Side-chain replacements in a nanobody against an APSES-type domain

The target was an HTH APSES-type domain-containing protein from Agaricomycetes: MSAQPSEQSTSGPRFRPYASPNHHVTKGRYITSNDPRGYIPVYEYPLNGQWIMLDMDDGYVLWTGIWKALGNNKADIVKIVDSQPDLAPRLRRVRGGYLKIQGTWMPYEIALRLARRVAWPIRHDLVPLFG

The starting nanobody, numbered sequentially along the chain: QVQLVESGGGLVQPGGSLRLSCAASGFNIRYYAMSWVRQAPGEGFEWVSSINVIDTTYDGDSAKGRFTTSRDDAKNTLYLQMSNLQPEDTGVYYCATGRGFRDPSGLDSWGQGTQVTVSS

In silico complex, binder last:
């Protein structure tokens, strides 16, 4: 029984933080049963008492960290995204494991577009994540 | 106090154009999905179009190819550019927000509406 090695190893988008003189990005790995891998590997940095996280493997972004770092909760943007048919199935919720990884994770492109709309006040602090 | 105020309606001949505006106050539309809904005389509400929080627009069958939804966050205002209007587009046009998005029964904040009349 010999596995075929012809899996397309195309280099998909590489999810690496952008250089920033203002933020020190580190690597982390967080055990959780809420992920099929058993853990979530991240690039992370602190911002305003919260953690900004980028999944190393697939580029998902911890939206909860960004939203809390904005320091306001006047709208439940996650619930609004959940009501939209092309966006809601793309979200991941993590409810177990370390508190800092818990919340709503979004694909990179959705998180970027949402941040442009609602995270303007901290846009310069999101450079490691979005450039 | 959440308020939505529509304007820009009026009488137009078939084939004509109008731009509707919806000025919001009491909340920042930047953080919400917004919808346009209309009601023809003697009919129920019909969803026209929506714009989500990442500026993707969705159009109902009646709007496709003719209407464009947009917004200006700095002015806190939603727009509906209507072109090639026909008599069946006659009705009261409302802007609204809420969890319903494309389902009018789930929209919980509405404007008063602006009348659009398409008549030769």
């Amino acid at each position: 029984m010999s596995a075929q090695p012809s899996e397309q190893s195309t280099s998909g988008p590489r999810f690496r933080p952008y250089a920033s003189p203002n933020h020190h990005v580190t690597k982390g790995r967080y055990i959780t049963s809420n992920d099929p891998r058993g853990y979530i590997p991240v690039y992370e940095y602190p911002l305003n008492g919260q953690w900004i996280m980028l999944d190393m493997d697939d580029g998902y972004v911890l939206w909860t960290g960004i939203w809390k770092a904005l320091g306001n909760n006047k709208a439940d943007i996650v619930k609004i995204v959940d009501s939209q048919p092309d966006l809601a199935p793309r979200l991941r919720r993590v409810r177990g494991g370390y508190l800092k990884i818990q919340g709503t994770w979004m694909p990179y492109e959705i998180a970027l577009r949402l941040a442009r709309r609602v995270a303007w006040p901290i846009r310069h602090d999101l450079v490691p994540l979005f450039g | 106090q959440v308020q939505l105020v529509e304007s820009g309606g009026g009488l137009v001949q078939p084939g004509g154009s109008l731009r509707l505006s919806c000025a919001a106050s009491g909340f920042n539309i930047r953080y919400y999905a917004m919808s346009w809904v209309r009601q023809a005389p003697g009919e129920g509400f019909e969803w026209v179009s929506s714009i989500n929080v990442i500026d993707t627009t969705y159009d109902g069958d009646s709007a496709k190819g003719r209407f464009t939804t947009s917004r200006d966050d700095a002015k806190n205002t939603l727009y509906l550019q209507m072109s090639n209007l026909q008599p069946e587009d006659t009705g009261v046009y409302y802007c609204a927000t809420g969890r319903g998005f494309r389902d009018p029964s789930g929209l919980d904040s509405w404007g008063q509406g602006t009348q659009v009349t398409v008549s030769s």

All structures here were computed, so every effect on binding is a prediction rather than a measurement.

Round 1 put tryptophan in place of both Val53 in the nanobody's CDR2 and Arg99 in its CDR3. Val53 had rested against the target's Leu114 and hydrogen-bonded through its backbone to Arg117, while Arg99 had no steady contact. The variant was predicted to bind far worse than the starting design, and no reliable binding arrangement emerged. A large indole may not have fitted where the compact valine sat, though the replacement at 99 could also have contributed.

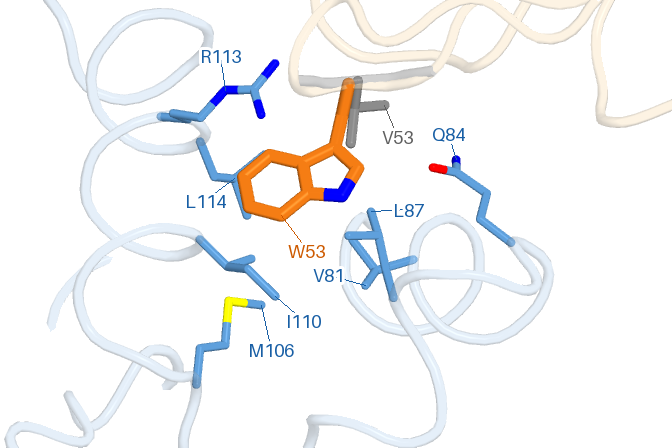
Tryptophan in place of Val53 near target residues Leu87, Ile110 and Leu114, with the old side chain gray, the new one orange and the target's residues blue. Dashes in these pictures mark polar contacts in a single prediction; the text goes by what most predictions agree on, which may be fewer bonds.

In round 2, tryptophan went in place of Arg30 in CDR1, and leucine in place of Asn52 in CDR2. Arg30 had lain against the target's Arg117 and made a backbone hydrogen bond to it; Asn52 had only grazed Gln84, Asp86 and Leu87. The pair was expected to hurt badly. With no dependable model of the complex, I could only suspect that two greasy side chains suited these largely polar surroundings poorly.

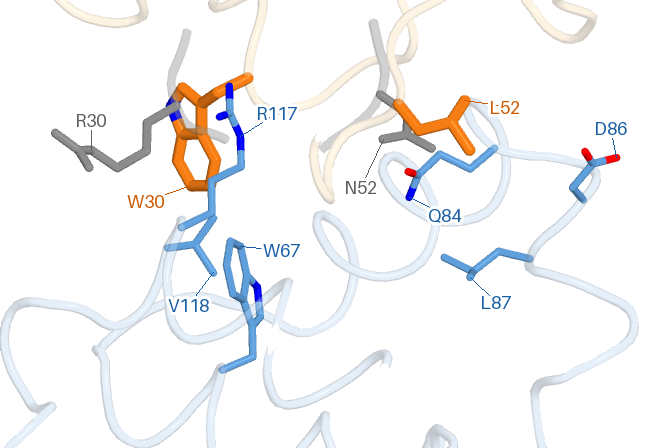
Tryptophan in place of Arg30 and leucine in place of Asn52, with the target's Gln84, Asp86 and Arg117.

Round 3 tried methionine in place of Ile54 in CDR2 and lysine in place of Arg99. Ile54 had nestled against the target's Arg113 and Leu114, with a backbone hydrogen bond to Arg113, whereas Arg99 made no lasting contact. Predicted binding was much worse, and the nanobody could not be placed with confidence. Since lysine kept the charge at 99, the likelier cause was the exchange of a stiff, branched side chain for a long, flexible one at 54.

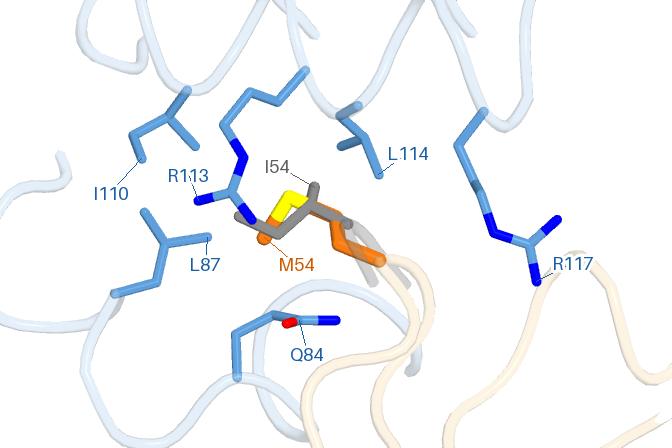
Methionine in place of Ile54, beside the target's Ile110, Arg113 and Leu114.

Round 4 used phenylalanine in place of Tyr31 in CDR1 and valine in place of Ile54. The tyrosine had touched the target's Trp67 and Val118, and the isoleucine its Arg113 and Leu114. This variant, too, was predicted to bind far worse, with no trustworthy complex. Only a hydroxyl and a methyl group had been removed, which suggested that the starting interface had little margin for loss.

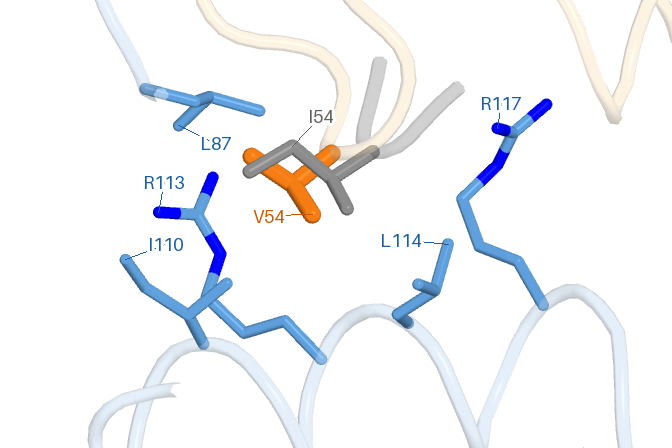
Valine in place of Ile54, with the target's Leu87, Ile110, Arg113 and Leu114.

Serine in place of Val53 and valine in place of Ile54 made up round 5. Both original residues had leaned on the target's Leu114. The replacements were expected to hurt severely, and the modeled binding position became uncertain. Shrinking two neighbors at once probably left too little nonpolar surface to cover that leucine.

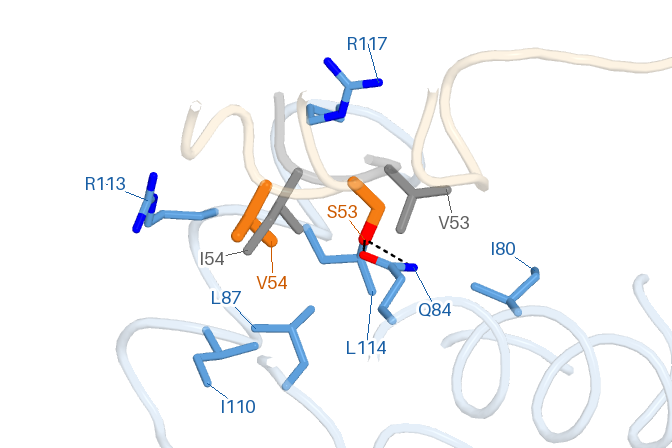
Serine in place of Val53 and valine in place of Ile54, near the target's Ile80, Leu87 and Leu114.

Round 6 brought glutamate in place of Arg30 and leucine in place of Ala33, both in CDR1. Arg30 had contacted the target's Arg117, and Ala33 had just brushed Gln84. Predicted binding stayed about level, so the starting design remained the current lead. Glu30 formed a salt bridge with Arg117, Leu33 reached Pro85, and Tyr31 gained a backbone hydrogen bond to Gln84. However, Tyr31 lost Trp67 and the nanobody's Asp55 stopped resting against Arg117, so gains and losses may have canceled.

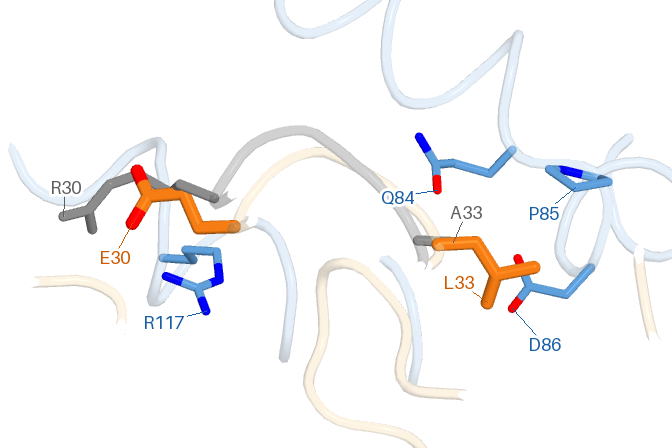
Glutamate in place of Arg30 and leucine in place of Ala33, with the target's Gln84, Pro85 and Arg117.

For round 7, leucine was put in place of Ile54 and tyrosine in place of Phe101 in CDR3. Ile54 had sat on the target's Arg113 and Leu114, and Phe101 on Pro85. The result was predicted to bind much worse, without a convincing docked structure. Leucine matches isoleucine in size but branches farther from the backbone, so shape may have mattered, although the added hydroxyl at 101 could not be excluded.

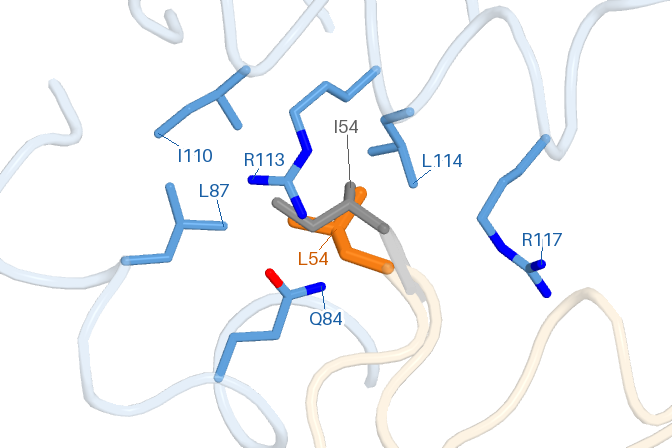
Leucine in place of Ile54, among the target's Leu87, Ile110, Arg113 and Leu114.

Round 8 combined asparagine in place of Arg30, which had lain along the target's Arg117, with leucine in place of Ile54, the neighbor of Arg113 and Leu114. The combination was expected to hurt greatly, and it gave no reliable complex. Two poor variants now shared Leu54, pointing toward that position without isolating it.

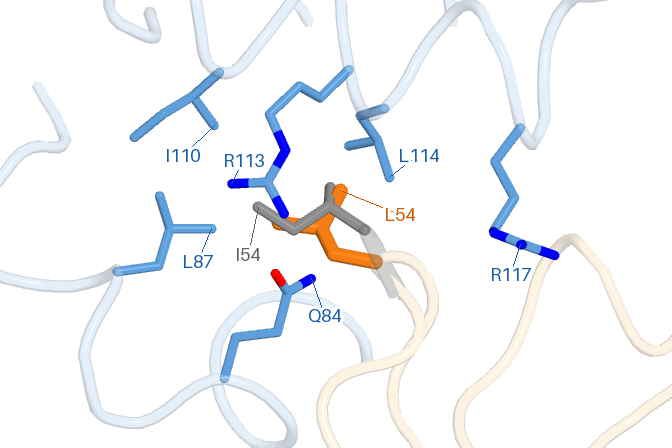
Leucine in place of Ile54, shown with the target's Arg113, Leu114 and Arg117.

In round 9, the replacements were asparagine in place of Tyr32 in CDR1 and glutamate in place of Thr56 in CDR2. Tyr32 had no steady partner, and Thr56 had hydrogen-bonded to the target's Arg113. This design was predicted to bind better and became the current lead, carrying both replacements forward. Glu56 made salt bridges with Arg90 and Arg113, while Asn32 stayed out of regular contact. A carboxylate reaching two helical arginines was the natural explanation, though an indirect effect of Asn32 remained possible.

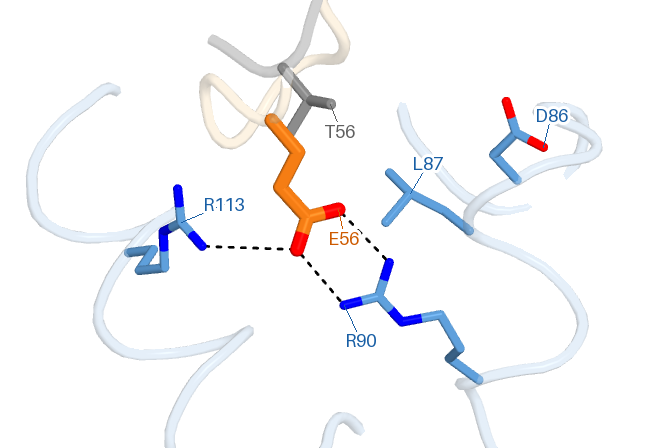
Glutamate in place of Thr56, with the target's Asp86, Arg90 and Arg113.

Round 10 placed leucine in place of Ile54 and aspartate in place of Glu56. In the current lead, Ile54 touched the target's Leu87, Ile110, Arg113 and Leu114, and Glu56 bridged Arg90 and Arg113. The pair was expected to hurt. Leu54 made a backbone hydrogen bond to Arg113 but missed Ile110. Asp56 kept the Arg113 salt bridge, lost Arg90 and sat near the like-charged Asp86. The nanobody's Arg30 also lost contact with Val118 and a hydrogen bond to the Arg117 backbone. Aspartate was probably too short, and leucine a less complete fit.

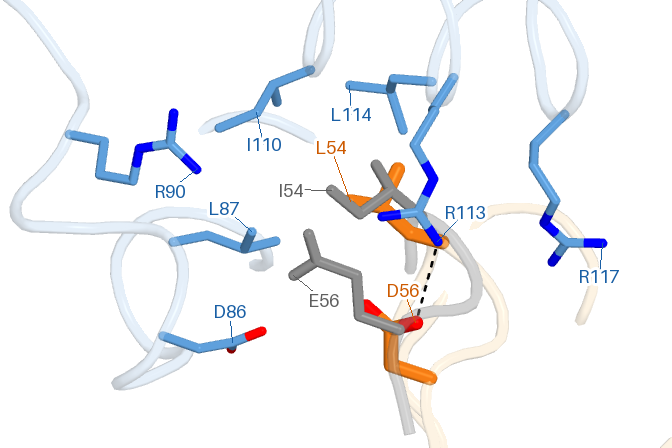
Leucine in place of Ile54 and aspartate in place of Glu56, near the target's Asp86, Arg90, Ile110 and Arg113.

Round 11 tested valine in place of Ile29 in CDR1 and tyrosine in place of Phe101. Ile29 had scarcely reached the target's Arg117, while Phe101 lay on Pro85 and Asp86. No real change in binding was predicted, and neither replacement was kept. Val29 stayed marginal, Tyr101 rested on Gln84 and Pro85 and hydrogen-bonded to Asp86, and the nanobody's Ala33 picked up Gln84. This target loop seemed to accept either ring, making Leu54 the stronger suspect in round 7.

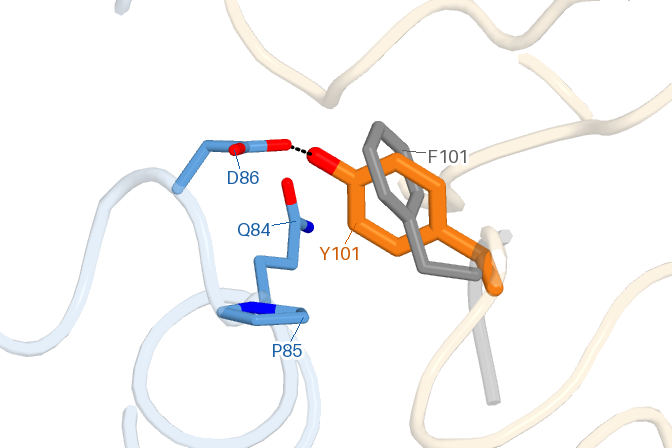
Tyrosine in place of Phe101, beside the target's Gln84, Pro85 and Asp86.

Round 12 introduced threonine in place of Ile54 and proline in place of Asp55, both in CDR2. Ile54 had occupied the patch around the target's Leu87, Ile110 and Leu114, and Asp55 had lain against Arg117 in a salt bridge. Far worse binding was predicted, with no credible arrangement of the two proteins. Threonine brought a hydroxyl to a greasy site, and proline may have distorted a loop that bound partly through its backbone.

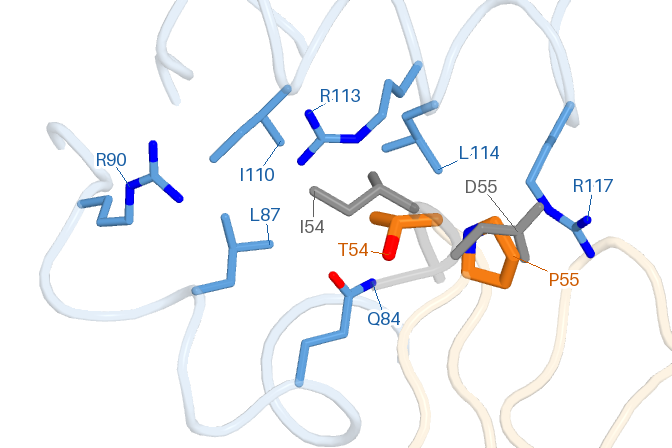
Threonine in place of Ile54 and proline in place of Asp55, with the target's Ile110, Leu114 and Arg117.

Glutamine in place of Tyr31 and leucine in place of Val53 came in round 13. Tyr31 had covered the target's Trp67, Ile80 and Val118. Val53 had touched Ile80, Gln84 and Leu114, with its backbone bonded to Arg117. The variant was predicted to bind worse than the current lead. Of the ring's partners, Gln31 kept only Val118, and Leu53 lost Leu114. Arg30 gave up its contacts with Val118 and the Arg117 backbone, and Asp55 no longer lay against Arg117. Thinner coverage of the target's nonpolar surface was the likely cost.

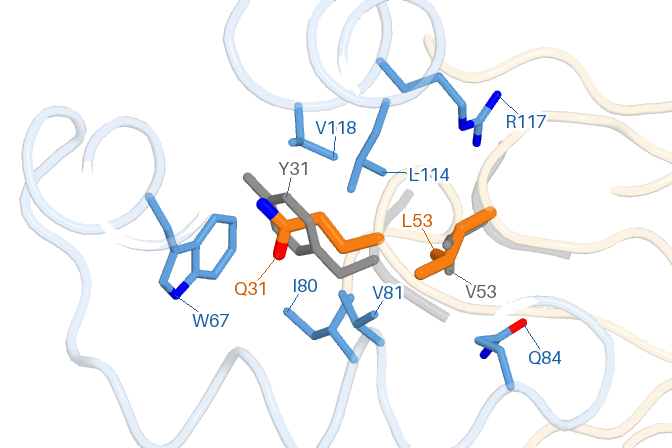
Glutamine in place of Tyr31 and leucine in place of Val53, near the target's Trp67, Ile80, Leu114 and Val118.

Round 14 put arginine in place of Tyr58 in CDR2 and glutamate in place of Arg102 in CDR3. Tyr58 had rested on the target's Asp86, which Arg102 barely reached. Together the replacements were expected to help, and both passed into the new current lead. The contacts did not explain the gain: Arg58 sat near the like-charged Arg90, and Glu102 had no steady partner.

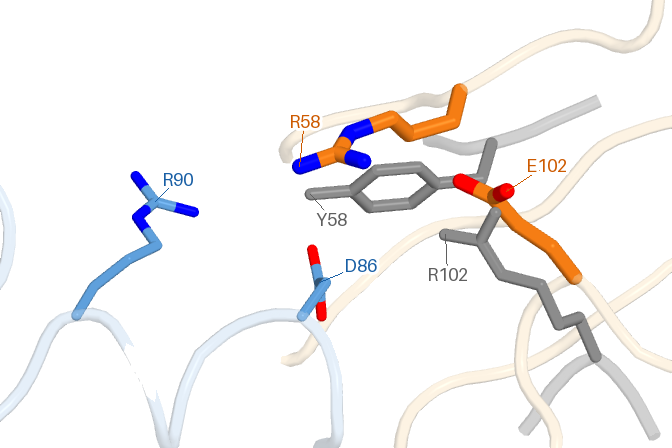
Arginine in place of Tyr58 and glutamate in place of Arg102, with the target's Asp86 and Arg90.

Round 15 restored threonine in place of Glu56 and tyrosine in place of Arg58. Glu56 had paired with the target's Arg90 and Arg113 while lying close to Asp86, and Arg58 had been near Arg90. This variant was predicted to bind far worse. Thr56 hydrogen-bonded to Arg113 and Tyr58 regained packing and a hydrogen bond at Asp86, but the salt bridges were gone and Phe101 lost Asp86. Because Asn32 and Glu102 were still present, the result showed that the charged pair at 56 and 58 mattered, without dividing the credit between them.

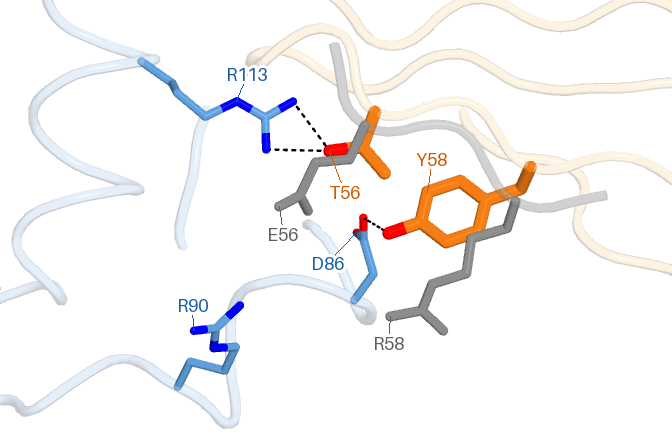
Threonine in place of Glu56 and tyrosine in place of Arg58, beside the target's Asp86, Arg90 and Arg113.

In round 16, serine stood in place of Tyr31 and threonine in place of Val53. The tyrosine had spanned the target's Trp67, Ile80 and Val118, and the valine had met Leu114 and Arg117. The replacements were expected to hurt heavily, leaving no dependable model of the complex. As in round 13, the ring at 31 was gone, and two small hydroxyl-bearing side chains probably made a poor cover for this hydrophobic surface.

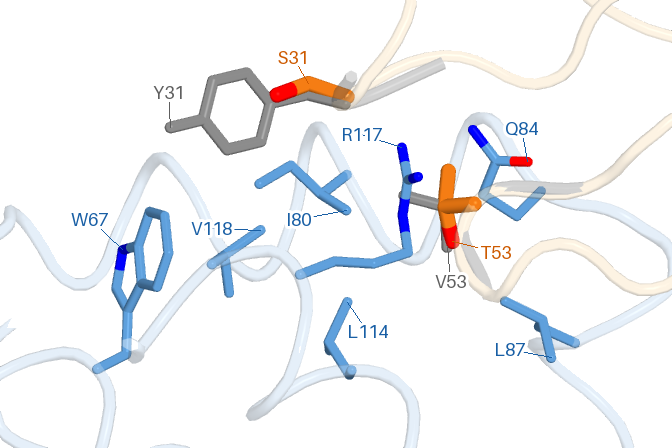
Serine in place of Tyr31 and threonine in place of Val53, with the target's Trp67, Ile80, Leu114 and Val118.

Round 17 used asparagine in place of Asp55 and arginine in place of Glu102. Asp55 had lain against the target's Arg117 in a salt bridge, and Glu102 had no regular contact. The design was predicted to bind better and took over as the current lead. Asn55 still rested on Arg117, now through a hydrogen bond, and Arg102 formed a salt bridge with Asp86. That new pairing may have helped, although Glu102 had also appeared in an improved design. Losing the charge at 55 may have been affordable because the framework's Asp73 also paired with Arg117.

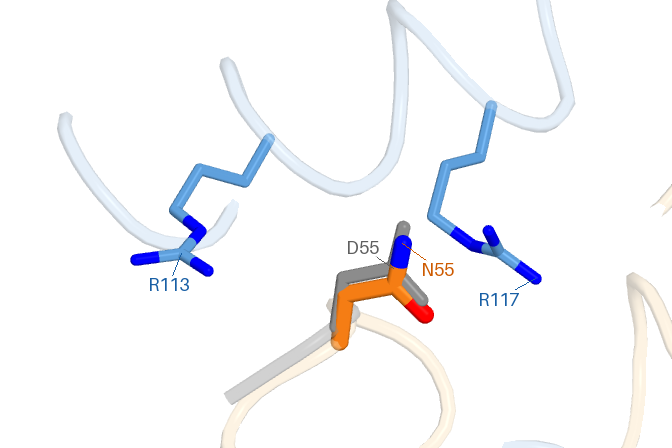
Asparagine in place of Asp55, with the target's Arg113 and Arg117.

The round 17 design was the best overall, predicted to bind far better than the start through a confidently modeled interface. It carried Asn32, Asn55, Glu56 and Arg58, with position 102 back at its original arginine.

Its sequence was: QVQLVESGGGLVQPGGSLRLSCAASGFNIRYNAMSWVRQAPGEGFEWVSSINVINETRDGDSAKGRFTTSRDDAKNTLYLQMSNLQPEDTGVYYCATGRGFRDPSGLDSWGQGTQVTVSS

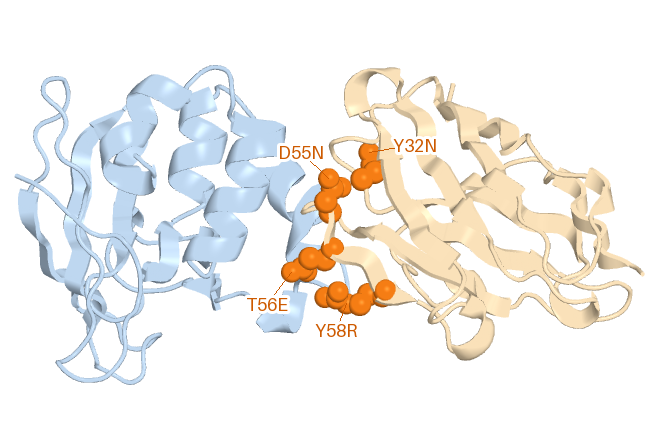
The whole final complex, with the target pale blue, the nanobody pale orange and the side chains that differ from the start as orange spheres.

The predictions favored a closely fitted hydrophobic center on this target. The nanobody's Tyr31 covered Trp67, Ile80 and Val118, its Val53 met Ile80 and Leu114, and its Ile54 fitted among Leu87, Ile110, Arg113 and Leu114. Backbone hydrogen bonds from 53 and 54 held Arg117 and Arg113. Every variant that altered 31, 53 or 54 was predicted to bind worse, though each carried two replacements. The safest reading was to keep the tyrosine and both beta-branched hydrophobic residues, and to avoid smaller, bulkier, differently branched or polar substitutes.

Around that center, the predictions favored polar partners for the target's charges. Position 56 suited an acid long enough to reach Arg90. The target's Asp86 ended up with salt bridges from the nanobody's Arg58 and Arg102 and a hydrogen bond from Asn52, while Arg117 was met by Arg30, Asn55 and Asp73. Position 101 suited an aromatic ring over Pro85, either phenylalanine or tyrosine. Aspartate at 56, proline at 55 and the return to threonine and tyrosine at 56 and 58 all appeared in designs expected to bind worse, and looked best avoided.